Researcher: The target is cAMP factor from Peptostreptococcus russellii, and the site is a largely helical surface mixing hydrophobic and charged side chains. The binder is a 76-residue minibinder.

Target sequence: MIHCGKTISIATTELTNKIQKAHIEIGLEITKAVAKAINPFESVEGLKEEESVLDSLIEKVSTYPDLTADDTATIYYKSKLDKTIWNTRINRDKYILNKKSFETYKELNKAITKAVGIQLNPASKCIDIDNAITNLNLAYETALSSK

Starting binder: DDEDEEERAIAAAANGWVAILVAARDEGLSKEFIASQALHFYEQIKEEAEDEDDEEVAETAEKIYKVFLKKLEDDD

How do they meet?

Modeller: Every structure and binding effect discussed here is predicted by computation, not measured. Binder helix 1 and the following loop reach target Ile38, Ile75 and Tyr76. Helix 2 runs from target Gln119 past Ile24 to Lys32, and helix 3 covers target Thr31 to Ala35.

Researcher: What does the binder variant p.Trp17His/p.Glu48Phe/p.Val57Tyr do?

Modeller: It ranks far worse than the start and cannot be placed reliably on the target. Originally, binder Trp17 grazes target Gly27 and Thr31, Glu48 rests on target Leu28, and Val57 fits against target Thr31 and Lys32. Tyrosine may be too bulky there, but any of the substitutions could be responsible.

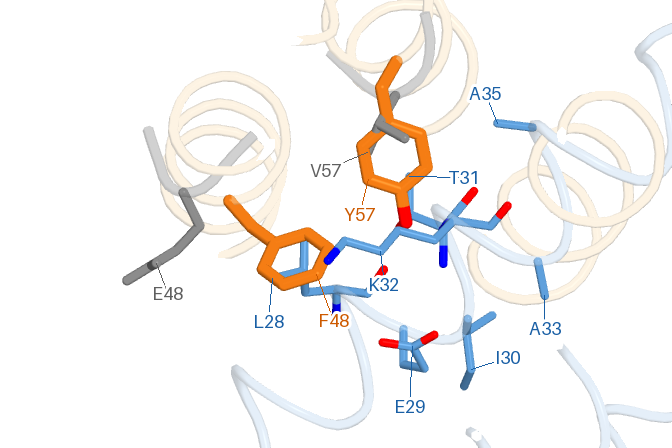
Binder p.Val57Tyr/p.Glu48Phe overlaid on the earlier pose near target Leu28, Thr31 and Lys32, with old side chains gray, new ones orange and target residues blue. Dashes in these pictures mark polar contacts in a single prediction; a bond that most other predictions lack is treated as absent in the text.

Researcher: And p.Glu32Gly/p.Val57Met?

Modeller: Predicted affinity falls sharply, again without a dependable pose. Binder Glu32 only brushes target Leu120, but glycine could weaken helix 2, while methionine may crowd the space that valine fills.

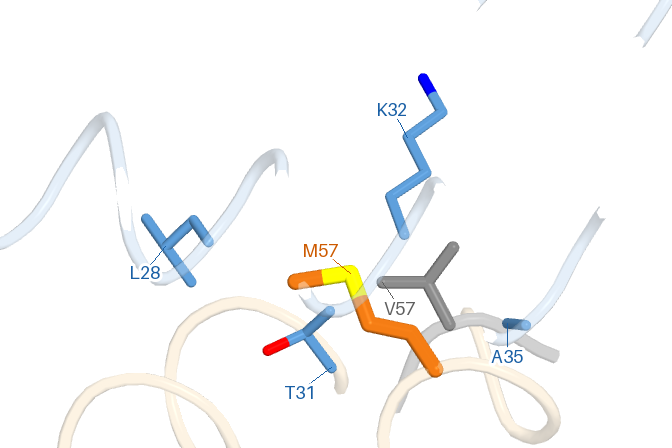
Binder p.Val57Met beside target Thr31 and Lys32.

Researcher: How does p.Ile45Val/p.Thr60Ile fare?

Modeller: It is predicted to be tolerated, ranking about level, so the starting design stays. Binder Val45 still covers target Gly27 and Leu28, and Ile60 adds target Ile38 to threonine's contacts with Thr31, Val34 and Ala35. Binder Glu48 and Glu56 lose their packing, perhaps offsetting that gain.

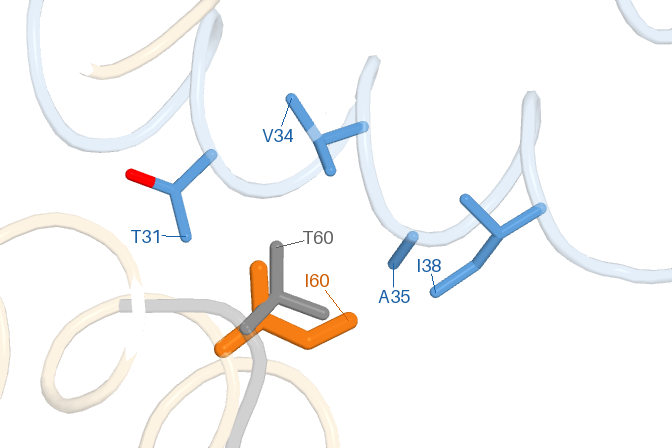
Binder p.Thr60Ile among target Thr31, Val34, Ala35 and Ile38.

Researcher: What about p.His40Asn/p.Thr60Ile?

Modeller: The ranking is essentially unchanged, and neither substitution is kept. Binder His40 lies against target Pro122, which the smaller asparagine scarcely reaches. Here binder Ile60 simply retains threonine's partners.

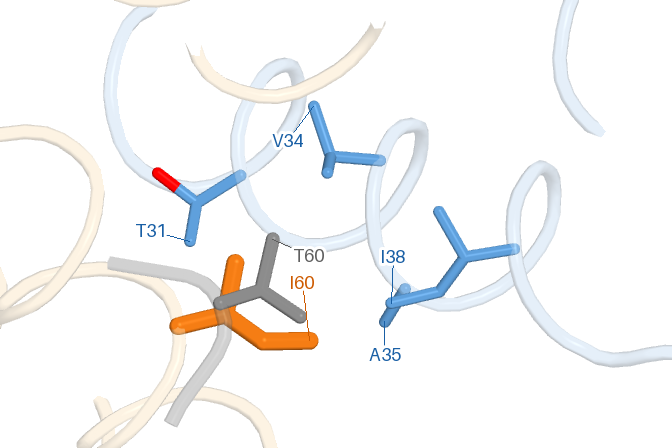
Binder p.Thr60Ile facing target Thr31, Val34 and Ala35.

Researcher: And p.Glu5Arg/p.Val22Pro/p.Gln37Asn/p.Thr60Ile?

Modeller: This ranks better and becomes the best design so far. Binder Arg5 donates a hydrogen bond to the backbone of target Ala37, where glutamate has no lasting contact. Pro22 settles against target Tyr76, whereas valine only skims Ile75; proline suits aromatic faces and may stiffen the loop. Binder Asn37 keeps target Ile75, and Ile60 reaches target Ile38. No single substitution can take the credit.

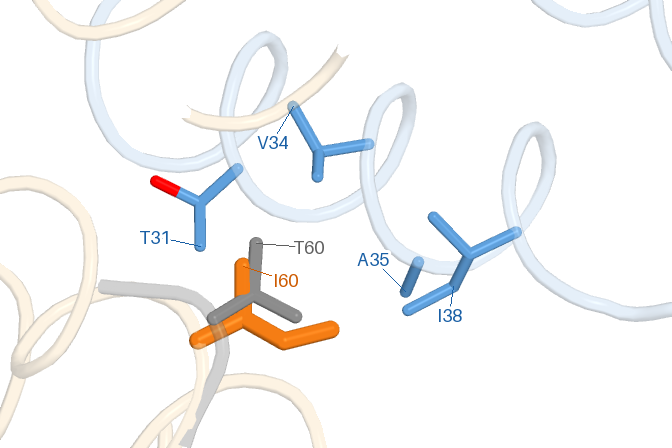
Binder p.Thr60Ile near target Val34, Ala35 and Ile38.

Researcher: On that background, what comes of p.Arg5Ile/p.Ile20Gly/p.Ser30Met/p.Ile60Tyr?

Modeller: It is expected to be a weaker binder. Binder positions 5, 20 and 30 lose their hydrogen bonds to target Ala37, Tyr76 and Asp82 respectively, although binder Ala19 picks up one to Tyr76. Binder Tyr60 keeps target Ala35 and Ile38 but leaves Thr31 and Val34, suggesting that a flat ring fits this patch less well.

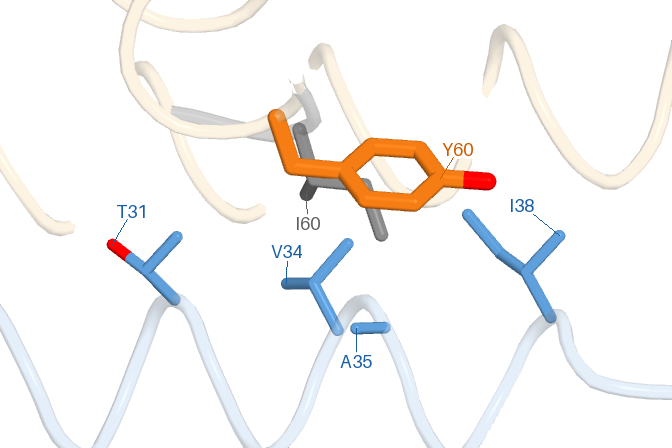
Binder p.Ile60Tyr with target Thr31, Val34, Ala35 and Ile38.

Researcher: What is the effect of p.Arg25Gln/p.Phe33Tyr/p.Asn37His/p.Ala61Lys?

Modeller: It is predicted to be very damaging, and no trustworthy complex emerges. Binder Phe33 is surrounded by target Ile75, Lys78, Ser79, Asp82 and Gln119, with binder Asn37 also on Ile75, so larger replacements may not fit. Lysine at binder position 61 could likewise crowd target Thr31.

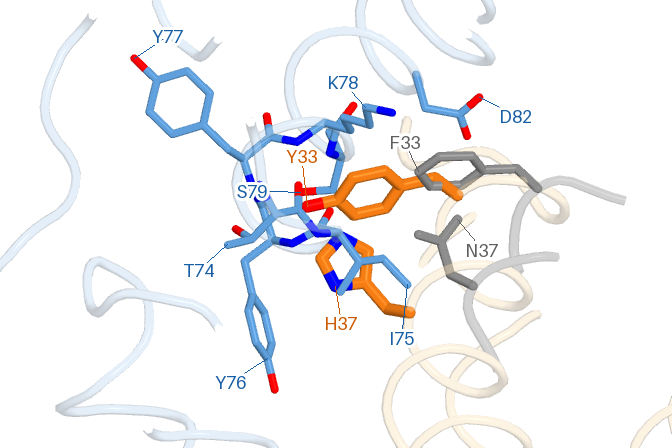
Binder p.Phe33Tyr/p.Asn37His overlaid on the earlier pose near target Ile75, Lys78 and Asp82.

Researcher: And p.Gly16Asn/p.Ala19Gln/p.Ser36Val?

Modeller: Predicted affinity rises, and all three are carried forward. Binder Val36 in helix 2 makes a hydrophobic contact with target Leu120 that serine lacks. In helix 1, Asn16 lightly touches target Ile8 and Ile30, while Gln19 loosens alanine's contacts with target Ile8 and Thr12. The valine offers the simplest explanation, though its contribution is not isolated.

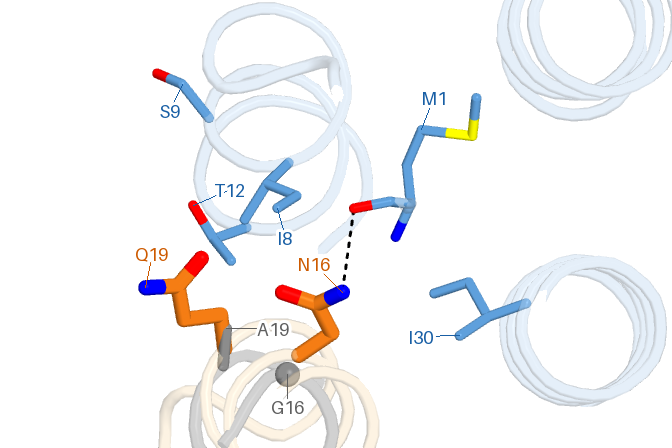
Binder p.Ala19Gln/p.Gly16Asn near target Ile8, Thr12 and Ile30.

Researcher: How does p.Asn16Gly/p.Glu52Arg compare?

Modeller: It is far inferior by the score. Binder Glu52 forms a salt bridge with target Lys32; arginine instead lies on target Leu28 and brings a positive charge near that lysine. Repulsion is a plausible cause, since binder position 16 makes only faint contact either way.

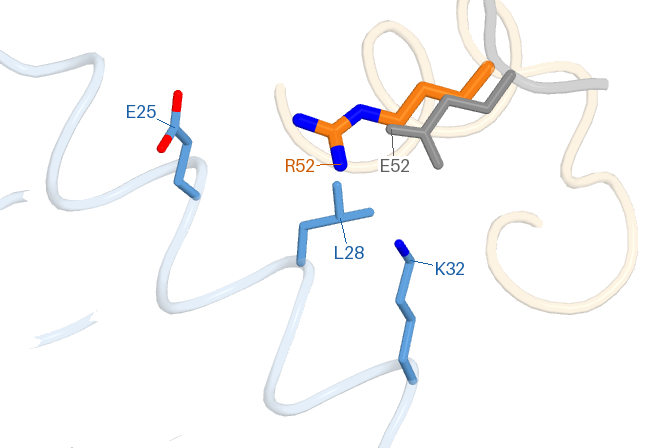
Binder p.Glu52Arg beside target Glu25, Leu28 and Lys32.

Researcher: What about p.Ile10Val/p.Leu21Val/p.Gln44Phe?

Modeller: That variant ranks worse. Both valines keep their predecessors' contacts. Binder Phe44 lies against target Gln20 and Ile24 but cannot reproduce glutamine's hydrogen bond to Gln20, and binder Phe41 loses target Ile24. The new ring may disturb its neighbour.

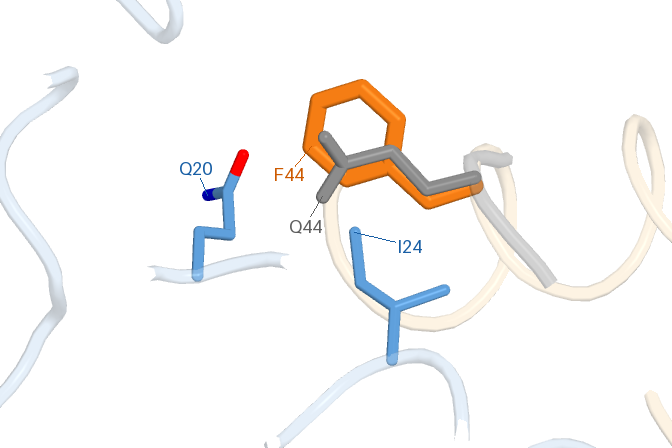
Binder p.Gln44Phe against target Gln20 and Ile24.

Researcher: And p.Asn16His/p.Glu32Asp/p.Glu52Met/p.Ala61Gly?

Modeller: A much weaker binder is expected, with its placement uncertain. Methionine cannot form the salt bridge to target Lys32, and glycine may destabilise binder helix 3. Binder positions 16 and 32 have only marginal contacts beforehand, so their role is unclear.

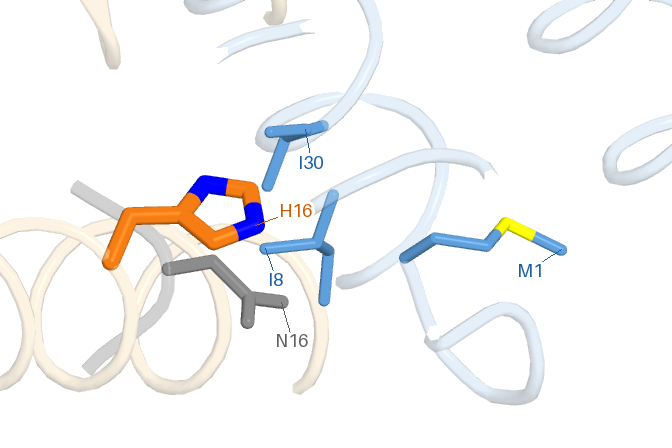
Binder p.Asn16His overlaid on the earlier pose near target Met1, Ile8 and Ile30.

Researcher: What happens with p.Pro22Tyr/p.Asn37Met/p.Phe41Leu/p.Ile45Ala?

Modeller: It ranks far worse and yields no convincing pose. All four original residues contact the target: Pro22 at target Tyr76, Asn37 at target Ile75, Phe41 at target His23 and Ile24, and Ile45 at target Gly27 and Leu28. Shrinking the last two probably hollows out the hydrophobic centre of the interface.

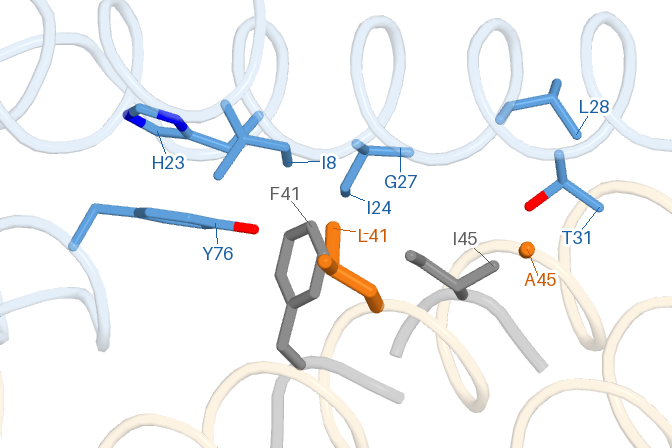
Binder p.Phe41Leu/p.Ile45Ala opposite target His23, Ile24, Gly27 and Leu28.

Researcher: And p.Pro22Phe/p.Gln44Tyr?

Modeller: Predicted affinity falls. Binder Phe22 meets target Ile75 instead of Tyr76. Binder Tyr44 behaves like the earlier phenylalanine: packing replaces the hydrogen bond to target Gln20, and binder Phe41 again parts from target Ile24.

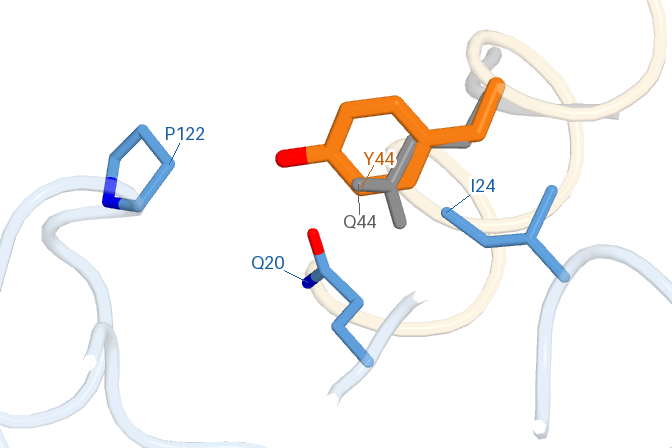
Binder p.Gln44Tyr near target Gln20, Ile24 and Pro122.

Researcher: How does p.Pro22Arg/p.Glu52Asp/p.Val57Trp do?

Modeller: The combination is predicted to be severely damaging, leaving no reliable pose to inspect. It removes the proline beside target Tyr76, and aspartate may be too short to reach target Lys32. Tryptophan fits the pattern of large residues faring poorly at binder position 57, though always alongside other substitutions.

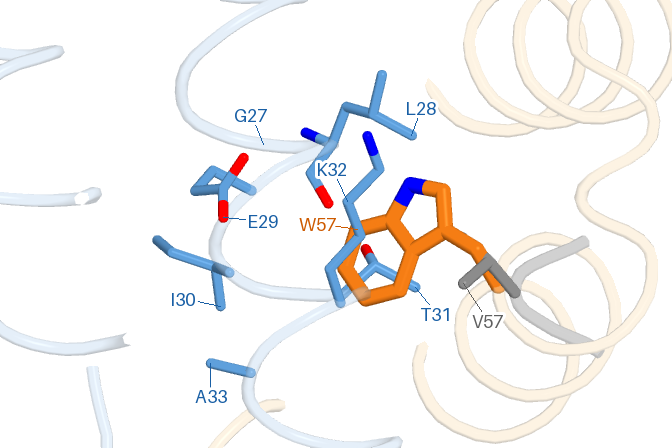
Binder p.Val57Trp overlaid on the earlier pose near target Leu28, Thr31 and Lys32.

Researcher: What about p.Glu6Met/p.Gln44Ile/p.Ile45Leu/p.Glu52Gln?

Modeller: By the score it is greatly inferior. Binder Met6 and Leu45 retain the existing packing, but Ile44 cannot hydrogen-bond to target Gln20, and Gln52 offers target Lys32 a hydrogen bond in place of the salt bridge. Binder Pro22, Phe41 and Ile64 also lose contacts. A new salt bridge from binder Glu27 to target Lys83 apparently does not compensate.

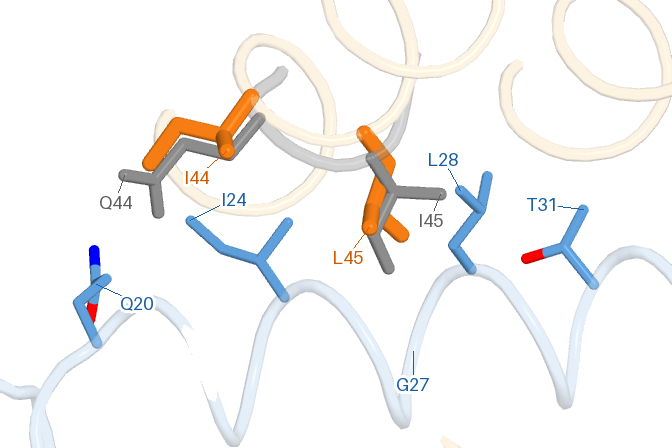
Binder p.Ile45Leu/p.Gln44Ile beside target Gln20, Ile24, Gly27 and Leu28.

Researcher: And p.Asn16Leu/p.Gln19Ala/p.His40Asn/p.Ile45Val?

Modeller: It ranks worse. Binder Leu16 and Ala19 gain packing with target Gly5 and Ser9 respectively, and Val45 keeps its partners. However, binder Asn40 hardly reaches target Pro122, and binder Gln44 loses its bond to target Gln20. Asn40 and Val45 each appear in a tolerated variant, so the cause remains uncertain.

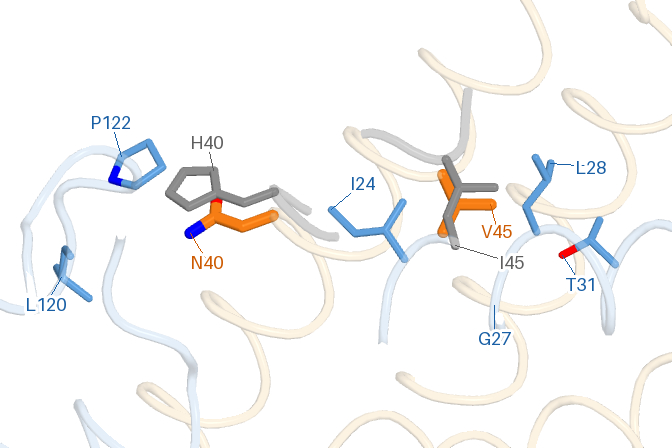
Binder p.Ile45Val/p.His40Asn with target Gly27, Leu28, Leu120 and Pro122.

Researcher: What does p.Gln19Ala/p.Pro22Val do?

Modeller: Restoring these starting residues is predicted to be damaging. Binder Ala19 sits more closely on target Ile8, but Val22 has no persistent contact. Losing proline's fit against target Tyr76 seems the likelier cost.

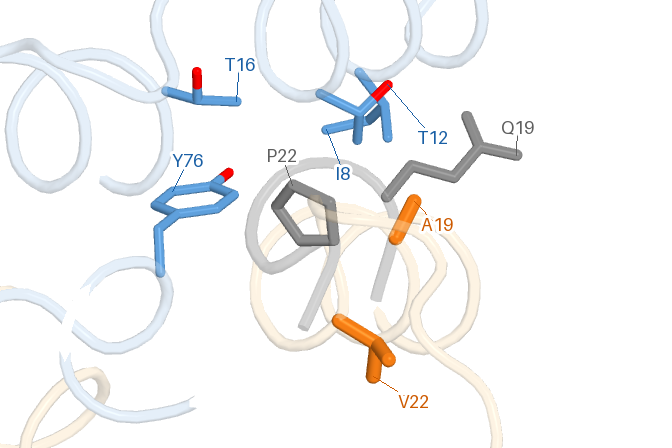
Binder p.Gln19Ala/p.Pro22Val near target Ile8, Thr12 and Tyr76.

Researcher: And p.Ala13Lys/p.Asp26Asn/p.Gln44Thr?

Modeller: Predicted affinity falls. Binder Lys13 gains packing with target Met1 and Val34, but neutralising Asp26 in the loop removes its salt bridge to target Lys83. The shorter Thr44 keeps target Ile24 without bonding to Gln20. The polar losses may outweigh the added packing.

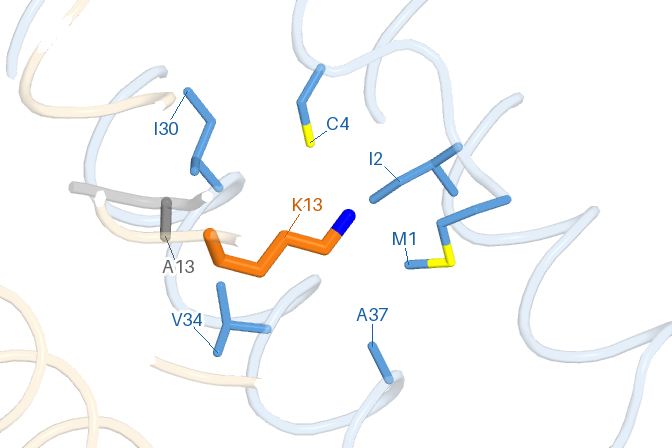
Binder p.Ala13Lys near target Met1, Ile30 and Val34.

Researcher: How does p.Ile20Val/p.Phe33Leu fare?

Modeller: It is superior by the score, and both substitutions are kept. Binder Val20 preserves the backbone hydrogen bond to target Tyr76 while giving up target Ile26 and Ile30. Binder Leu33 retains target Ile75, Lys78, Asp82 and Gln119 but drops Ser79. Elsewhere, binder Leu21 leaves target Ile75 and Gln44 loses its bond to target Gln20. Leucine may fit more comfortably, but the contacts do not explain the gain.

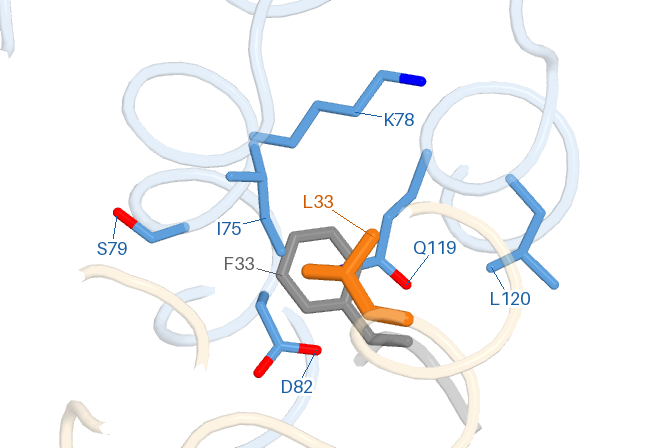
Binder p.Phe33Leu among target Ile75, Lys78, Asp82 and Gln119.

Researcher: Which design is best overall?

Modeller: That variant, which ranks far better than the start and has a confidently predicted interface. It carries p.Glu5Arg/p.Gly16Asn/p.Ala19Gln/p.Ile20Val/p.Val22Pro/p.Phe33Leu/p.Ser36Val/p.Gln37Asn/p.Thr60Ile.

Final binder: DDEDREERAIAAAANNWVQVLPAARDEGLSKELIAVNALHFYEQIKEEAEDEDDEEVAEIAEKIYKVFLKKLEDDD

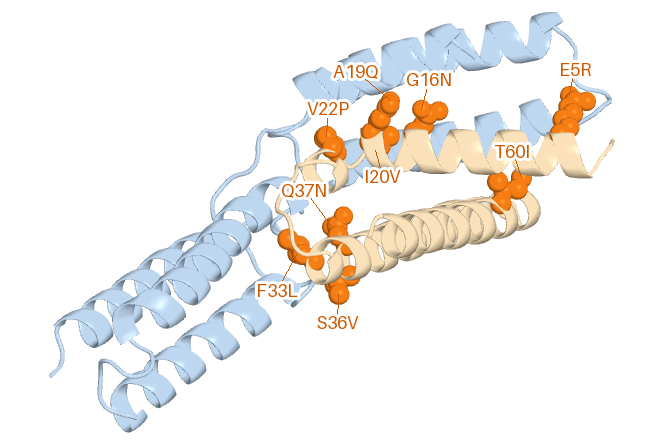
The final complex, with the target pale blue, the binder pale orange and side chains that differ from the start as orange spheres.

Researcher: What does this target want from a binder?

Modeller: The predictions favor closely fitted hydrophobic side chains along its helices: binder Phe41 and Ile45 over target His23 to Leu28, a compact Val57 and branched Ile60 over target Thr31 to Ile38, Leu33 beside target Ile75, and Val36 on target Leu120. They also favor binder Pro22 against target Tyr76. Around this packing, they favor acidic binder residues Glu52 and Asp26 opposite target Lys32 and Lys83, and a donor such as Arg5 for the backbone of target Ala37.

Because substitutions always come in groups, each preference is an inference. On the binder, the predictions argue against enlarging Val57, shrinking Phe41 and Ile45 together, placing aromatic rings at 44 or 60, and replacing Pro22 or Glu52. Glutamine remains the favored residue at 44, although the best design does without its hydrogen bond.